# Single-residue swaps in a minibinder against a DUF3806 protein

The starting design was a 70-residue minibinder set against a DUF3806 domain-containing protein from Alphaproteobacteria. Nothing was tested at the bench; all structures and effects on binding were computed.

Target sequence: MPEPLTLAPEEQEWLDLARGWIKGHFANNPDEAYDTIEGKLAVIRANLAQGWVGPEDTWKLQSLGIAMGDALAQDLMLDWVTVDDEYGRQPALNWPGTSILCFPVTMISQRVEEGERIDIDMMYEQTREQLNEIAFGGDAE

Starting binder sequence: SSRARRLLRFAEAVAKTTPDIVFPGSEELIEELKEVAKEVEDEEILERIREAIEKLKEVIEEYREWRRRR

The predicted pose of the binder on its target:
């Protein structure tokens, strides 16, 4: 795996536009609502449950992935980085001090595009558990 | 030994991940498991090592396929 990079300005702008779109779902105090893990997950849940996004809505689906990534980063203190390798350039989360990576931007979009139904709360908790298990699992005696 | 058991527990954790989560040293981890297996006499531990190796191979292929769908 290549060494992760700092987000480029255009990648930062992409993430910020996605966040803006997510924030537009809140009736009041969008910045405050978005700053909570519950707020981020609520918008994802609503979009998936209400059918507001379909498999063809790639940018919107990836924006939901960005919100999931922001929730994980807040929860686990992960850093947004860029991975640039043979598969292309993509933002990702890195567990600081490790080489562990998570690719949240495509987590929702690829599953929806394949026709998979998503329970976002279950998916979020499973992702948290897997990241924690890898980060600390080798230290157990 | 405790090294073999520690390595196995870590490998089993990596083997459970979805393709969205990557530990970049998975191929090296497979090779380390093969080496420690030579020193293990407990058949249940050996079977866990073999299973972990097979699951790690699957995880690596799923990750590659996941990334290719860009």
């Amino acid at each position: 795996m290549p060494e992760p990079l700092t987000l480029a300005p255009e990648e930062q702008e992409w993430l910020d536009l996605a966040r803006g779109w997510i924030k537009g779902h809140f009736a009041n105090n969008p910045d405050e609502a978005y700053d909570t893990i519950e707020g981020k997950l609520a918008v994802i849940r609503a979009n998936l449950a209400q059918g507001w996004v379909g498999p063809e809505d790639t940018w919107k689906l990836q924006s939901l992935g960005i919100a999931m990534g922001d929730a994980l980063a807040q929860d686990l203190m992960l850093d947004w980085v860029t991975v640039d390798d043979e598969y292309g350039r993509q933002p990702a989360l890195n567990w600081p001090g490790t080489s562990i990576l998570c690719f949240p931007v495509t987590m929702i979009s690829q599953r929806v595009e394949e026709g998979e139904r998503i329970d976002i709360d279950m998916m979020y908790e499973q992702t948290r558990e897997q990241l924690n298990e890898i980060a600390f699992g080798g230290d157990a005696e | 030994s405790s090294r073999a058991r520690r390595l196995l527990r870590f490998a089993e954790a990596v083997a459970k991940t979805t393709p969205d989560i990557v530990f970049p040293g998975s191929e090296e981890l497979i090779e380390e498991l093969k080496e420690v297996a030579k020193e293990v006499e407990d058949e249940e531990i050996l079977e866990r090592i073999r299973e972990a190796i097979e699951k790690l191979k699957e995880v690596i292929e799923e990750y590659r396929e996941w990334r290719r769908r860009r």

The binder's short strand paired with a target strand, binder D20 and V22 forming backbone hydrogen bonds with target F103 and L101. The binder's first helix lay against target E133 and I134, while its arginine-rich third helix reached target D85, Y87, Q110 and E114. Each mutant carried one swap and was compared with the template, the best design up to that point.

## T17S

T17S was predicted to reduce affinity. Binder T17, in the loop after the first helix, had rested on target I134, whereas serine only grazed I134 and Q130. Threonine's methyl group probably helped cover this nonpolar spot.

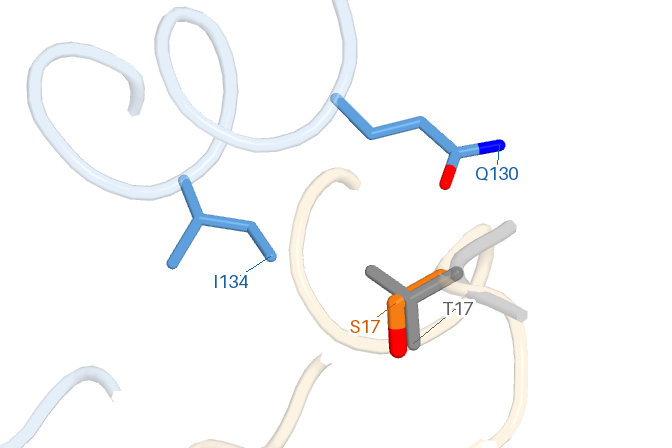
Binder swap T17S near target Q130 and I134, with the old side chain gray, the new one orange and target residues blue. These views use one predicted model apiece and draw its polar contacts as dashes; the text counts only contacts that most of the models share.

## R64W

Predicted binding worsened with R64W. Both side chains lay against target Y87 from the third helix, so the indole found no new partner. Nearby, binder W66 lost target T106 and R111, and binder R67 lost target F103, suggesting that the bulky ring unsettled the helix.

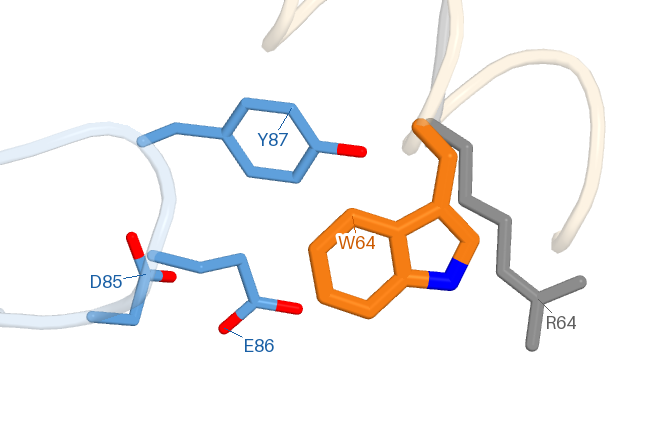
R64W beside target D85, E86 and Y87.

## P24Q

The computed outcome for P24Q, relative to the template, was a large gain. Proline, just past the binder's strand, had touched target M1 and S99. Glutamine kept M1, reached L101 and formed a backbone hydrogen bond with S99. Proline lacks a backbone NH, so replacing it plausibly let the strand pairing extend. This mutant became the template.

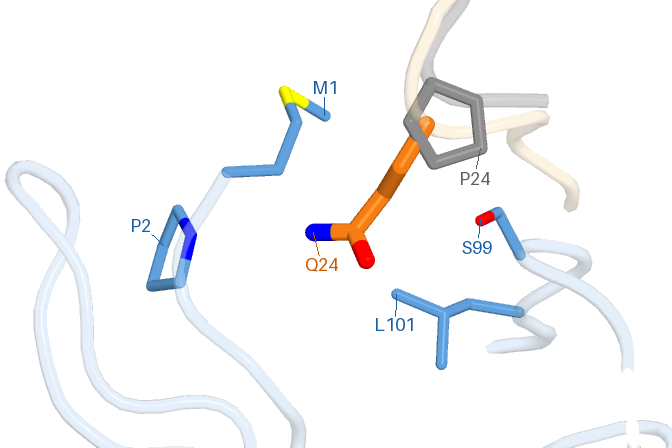
P24Q with target M1, P2, S99 and L101.

## Q24W

Q24W made modelled binding much weaker. Tryptophan kept the backbone bond to target S99 and the contact with L101, exchanging M1 for P2, V83 and the surface of S99. Wider contact did not help, perhaps because a rigid ring fitted poorly beside the target's N-terminus.

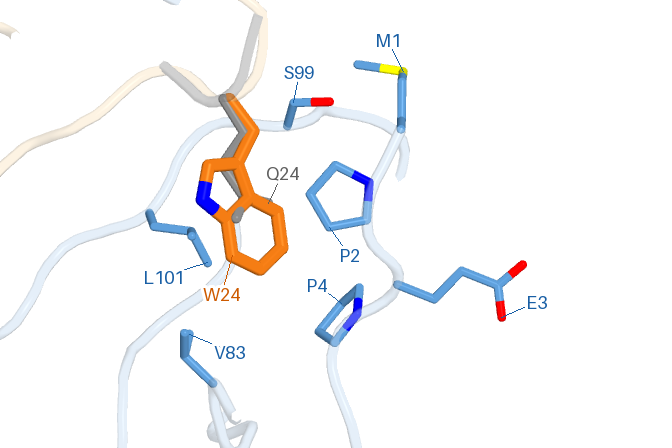
Q24W among target M1, P2, V83, S99 and L101.

## R69F

For R69F, the prediction was that binding fell sharply. Binder R69, at the end of the third helix, had formed a salt bridge with target E114 and a hydrogen bond to the Q110 backbone. Phenylalanine could supply neither and made no lasting contact with the target.

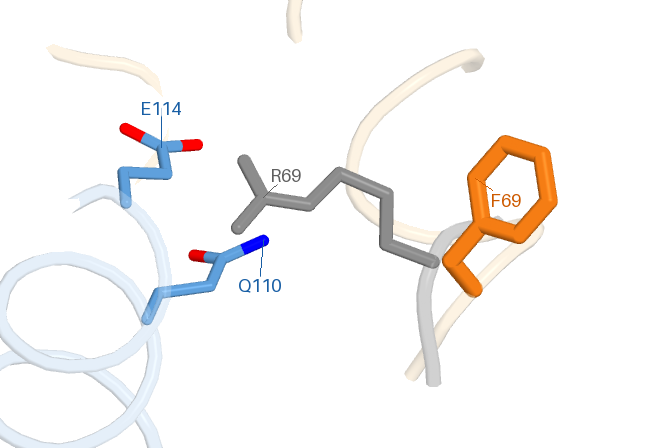
R69F opposite target Q110 and E114.

## W66Q

W66Q was classed as affinity-reducing in the predictions. In the third helix, tryptophan had hydrogen-bonded to target T106 and lain against Q110 and R111. Glutamine engaged only Q110, and its new hydrogen bond there apparently could not replace the indole's broad face.

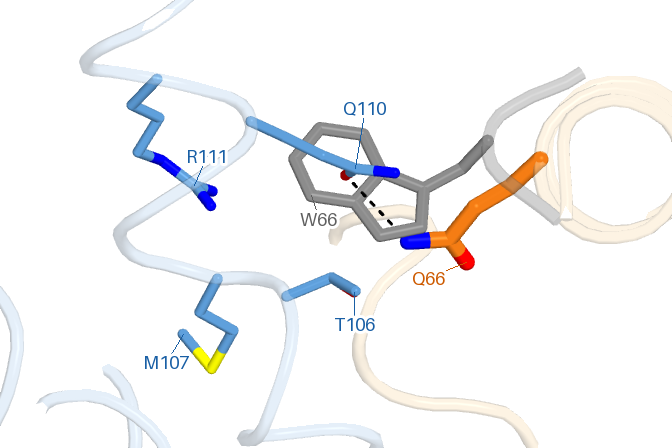
W66Q with target T106, M107, Q110 and R111.

## R69T

Binding was expected to worsen with R69T. Short, neutral threonine gave up arginine's hold on target Q110 and E114, and binder W66 shifted from target T106 and R111 toward F103. Polarity without reach or charge seemed insufficient.

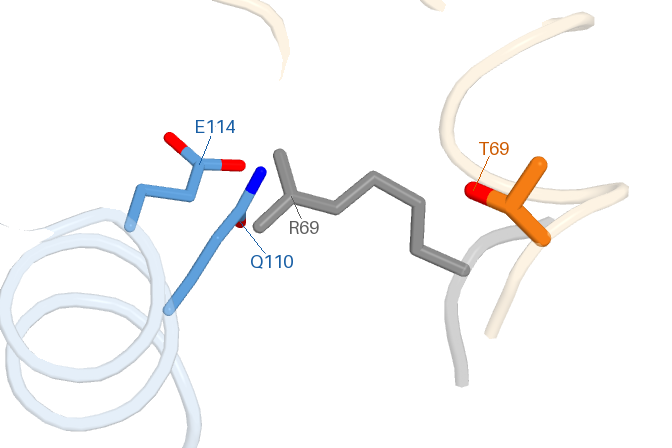
R69T opposite target Q110 and E114.

## T18N

Against the template, T18N gave a predicted gain. Threonine and asparagine both hydrogen-bonded to target Q130 through the binder's backbone, and binder W66 lost its bond to target T106, so the contacts did not explain the result. Asparagine may have suited the loop's shape better. The new template carried both P24Q and T18N.

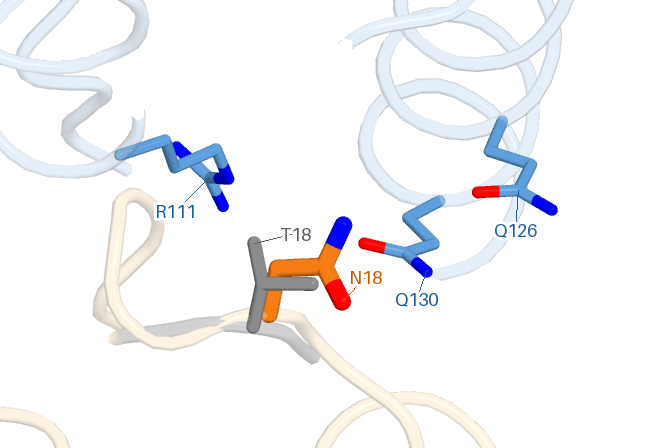
T18N near target R111, Q126 and Q130.

## V14F

V14F made computed binding far weaker. Valine in the binder's first helix had sat against target I134, which phenylalanine scarcely reached. The ring was probably too large for that space, and a salt bridge gained between binder R9 and target E141 did not compensate.

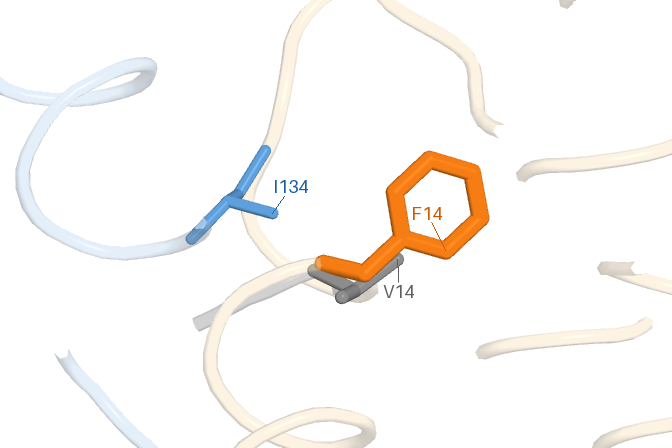
V14F beside target I134.

## V22I

With V22I, predicted binding was essentially flat. Like valine, isoleucine lay against target L101 and paired with its backbone. Both are β-branched residues well suited to a strand, which may explain the tolerance. The template kept valine.

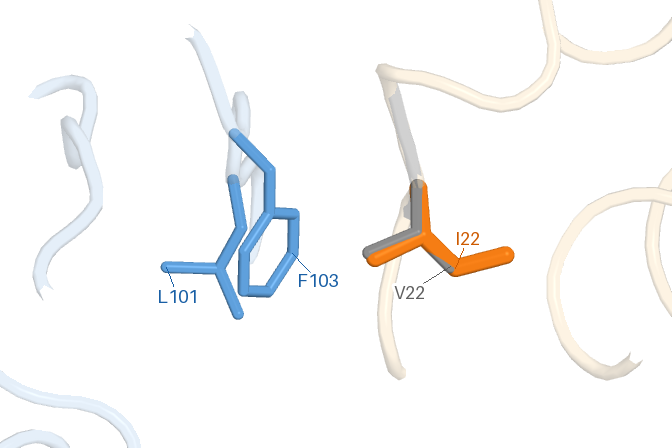
V22I with target L101 and F103.

## F23Y

F23Y was predicted to be roughly affinity-neutral. Either ring rested on target S99 from the binder's strand, and the added hydroxyl found no hydrogen-bonding partner on the target. Phenylalanine was retained.

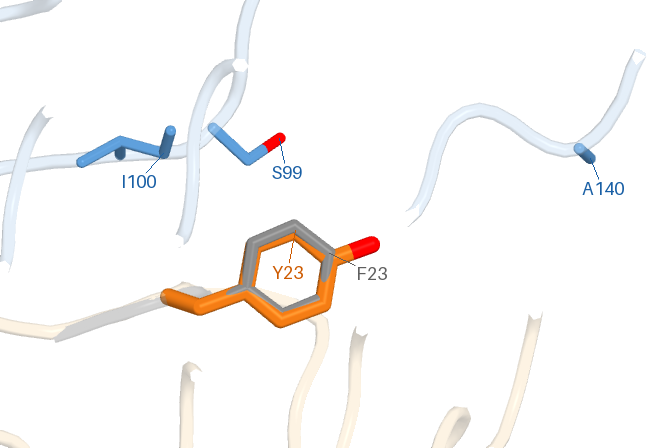
F23Y near target S99, I100 and A140.

## Q24Y

Modelled binding worsened greatly with Q24Y. Tyrosine preserved glutamine's contacts with target M1, S99 and L101 and added P2, so no lost contact accounted for the drop. As with tryptophan, aromatic bulk appeared unsuited to this site.

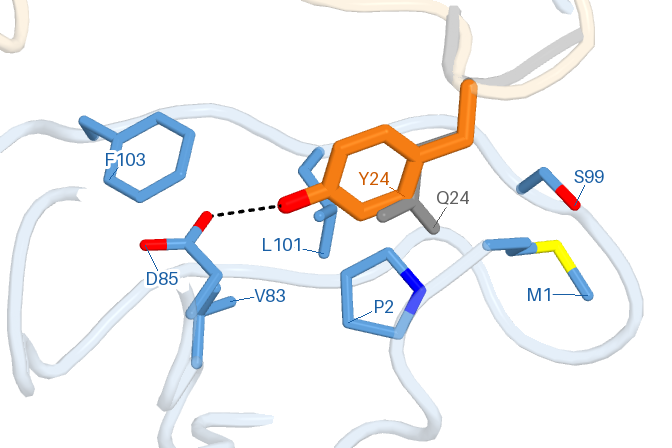
Q24Y among target M1, P2, S99 and L101.

## I21V

The predicted result of I21V was a large loss relative to the template. From the binder's strand, isoleucine had bridged target C102 and L131, on a strand and a helix respectively. Valine, one carbon smaller, touched only L131 and likely left this hydrophobic pocket underfilled.

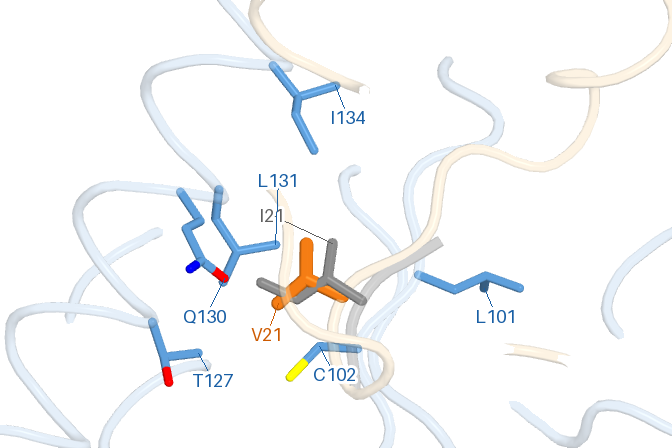
I21V with target L101, C102, L131 and I134.

## F10L

F10L left expected binding about the same. Leucine took over phenylalanine's contact with target I134, suggesting that this first-helix position needed a nonpolar surface more than an aromatic ring. The swap was not carried forward.

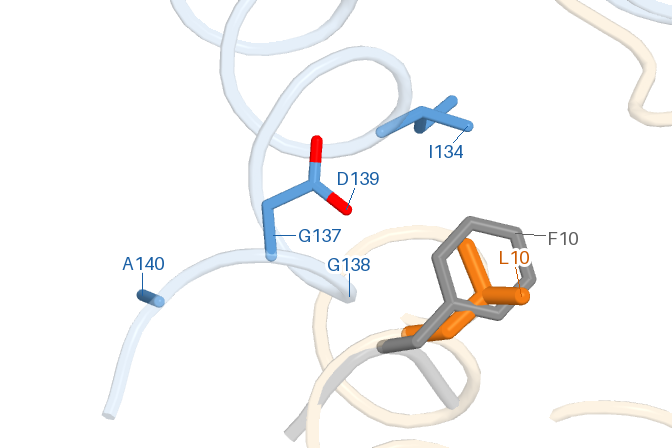
F10L near target I134, G137 and G138.

## Y63S

The prediction for Y63S was little change in binding. Tyrosine in the third helix had leaned on target F103, while serine had no persistent partner. Binder V22 moved from packing against target L101 to F103, and binder R67 gained a hydrogen bond to target Q90, possibly offsetting the loss. Tyrosine stayed in the template.

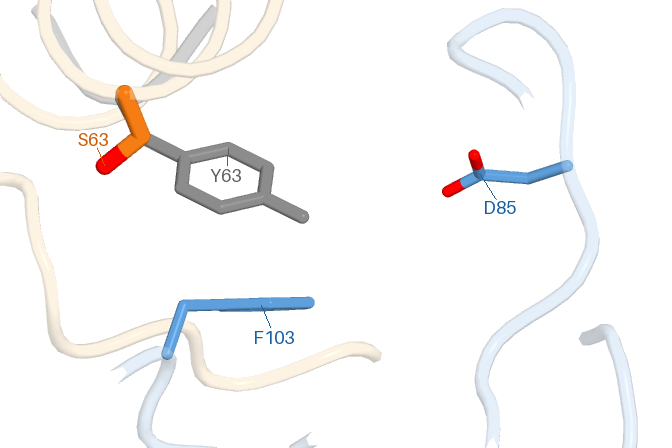
Y63S near target D85 and F103.

## A13Y

A13Y was computed to reduce affinity strongly. Alanine in the first helix had sat against target E133, and tyrosine extended that contact to G137. The binder and target helices probably approached too closely here to accommodate a large ring.

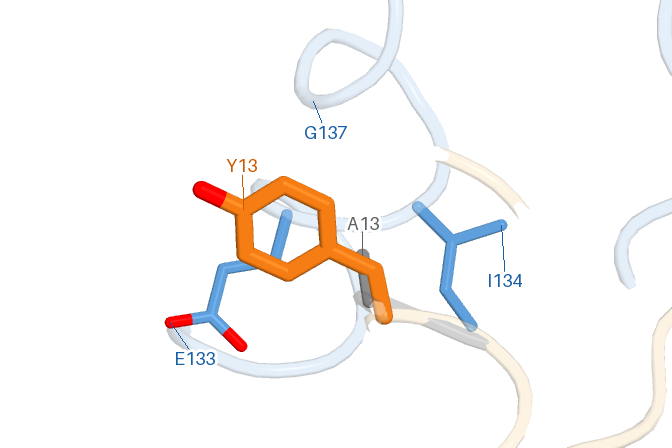
A13Y against target E133, I134 and G137.

## R67Y

Predicted binding deteriorated markedly with R67Y. Tyrosine kept this third-helix position's contacts with target Y87 and F103 and added Q90, but forfeited the salt bridge to D85. Binder N18 also lost its hydrogen bond to target Q130. The charge pair seemed to matter more than the extra packing.

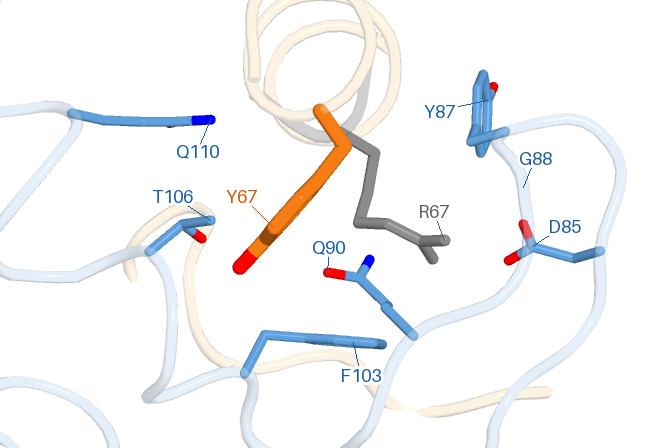
R67Y among target D85, Y87, Q90 and F103.

## R69S

Compared with the template, R69S produced a large computed loss. The salt bridge to target E114 disappeared, and serine merely brushed Q110. Every replacement of binder R69 had removed this bridge, making it a likely common cause, although the contacts did not show why threonine cost less.

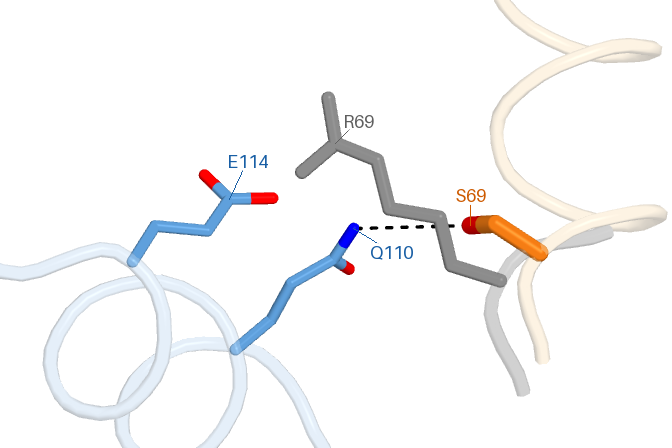
R69S opposite target Q110 and E114.

## Q24E

Q24E made predicted binding weaker. Glutamate retained the backbone bond to target S99 and the contact with L101 but lost M1. Since the two side chains are nearly the same size, the negative charge was the likely liability.

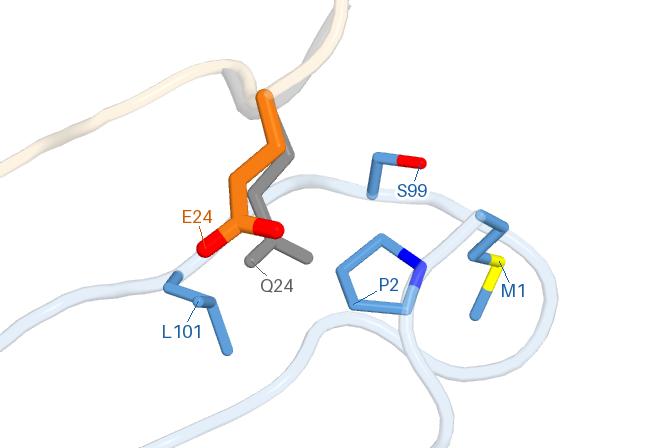
Q24E with target M1, P2, S99 and L101.

## The resulting design

The best design overall combined P24Q and T18N. It was predicted to bind far better than the starting design, and its interface was modelled with confidence.

Final binder sequence: SSRARRLLRFAEAVAKTNPDIVFQGSEELIEELKEVAKEVEDEEILERIREAIEKLKEVIEEYREWRRRR

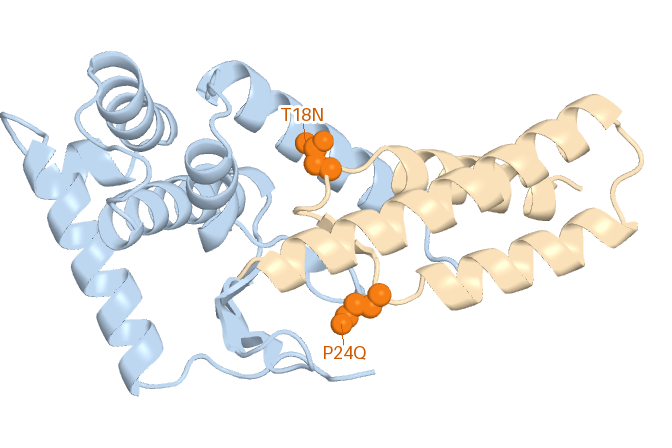
The final complex, with the target pale blue, the binder pale orange and the side chains changed by T18N and P24Q as orange spheres.

## What the target wants from a binder

The predictions favored a binder strand paired with the target backbone at F103, L101 and S99. Binder D20, never varied, began this pairing and formed a salt bridge with target R111. Position 21 favored isoleucine, long enough to span target C102 and L131, while 22 accepted valine or isoleucine and 23 phenylalanine or tyrosine. At 24, neutral, flexible glutamine was preferred to proline, glutamate and aromatic rings.

Against the target helix bearing E133 and I134, the models favored compact binder residues, A13 and V14, with threonine over serine at 17 and asparagine over threonine at 18. Position 10 took either phenylalanine or leucine.

On the binder's third helix, they favored R67 and R69 for salt bridges with target D85 and E114, W66 across target Q110 and R111, and arginine over tryptophan at 64; the ring at 63 was dispensable. The changes to avoid, by these predictions, were removing those charges, shrinking I21 or W66, and placing aromatic bulk at 13, 14 or 24.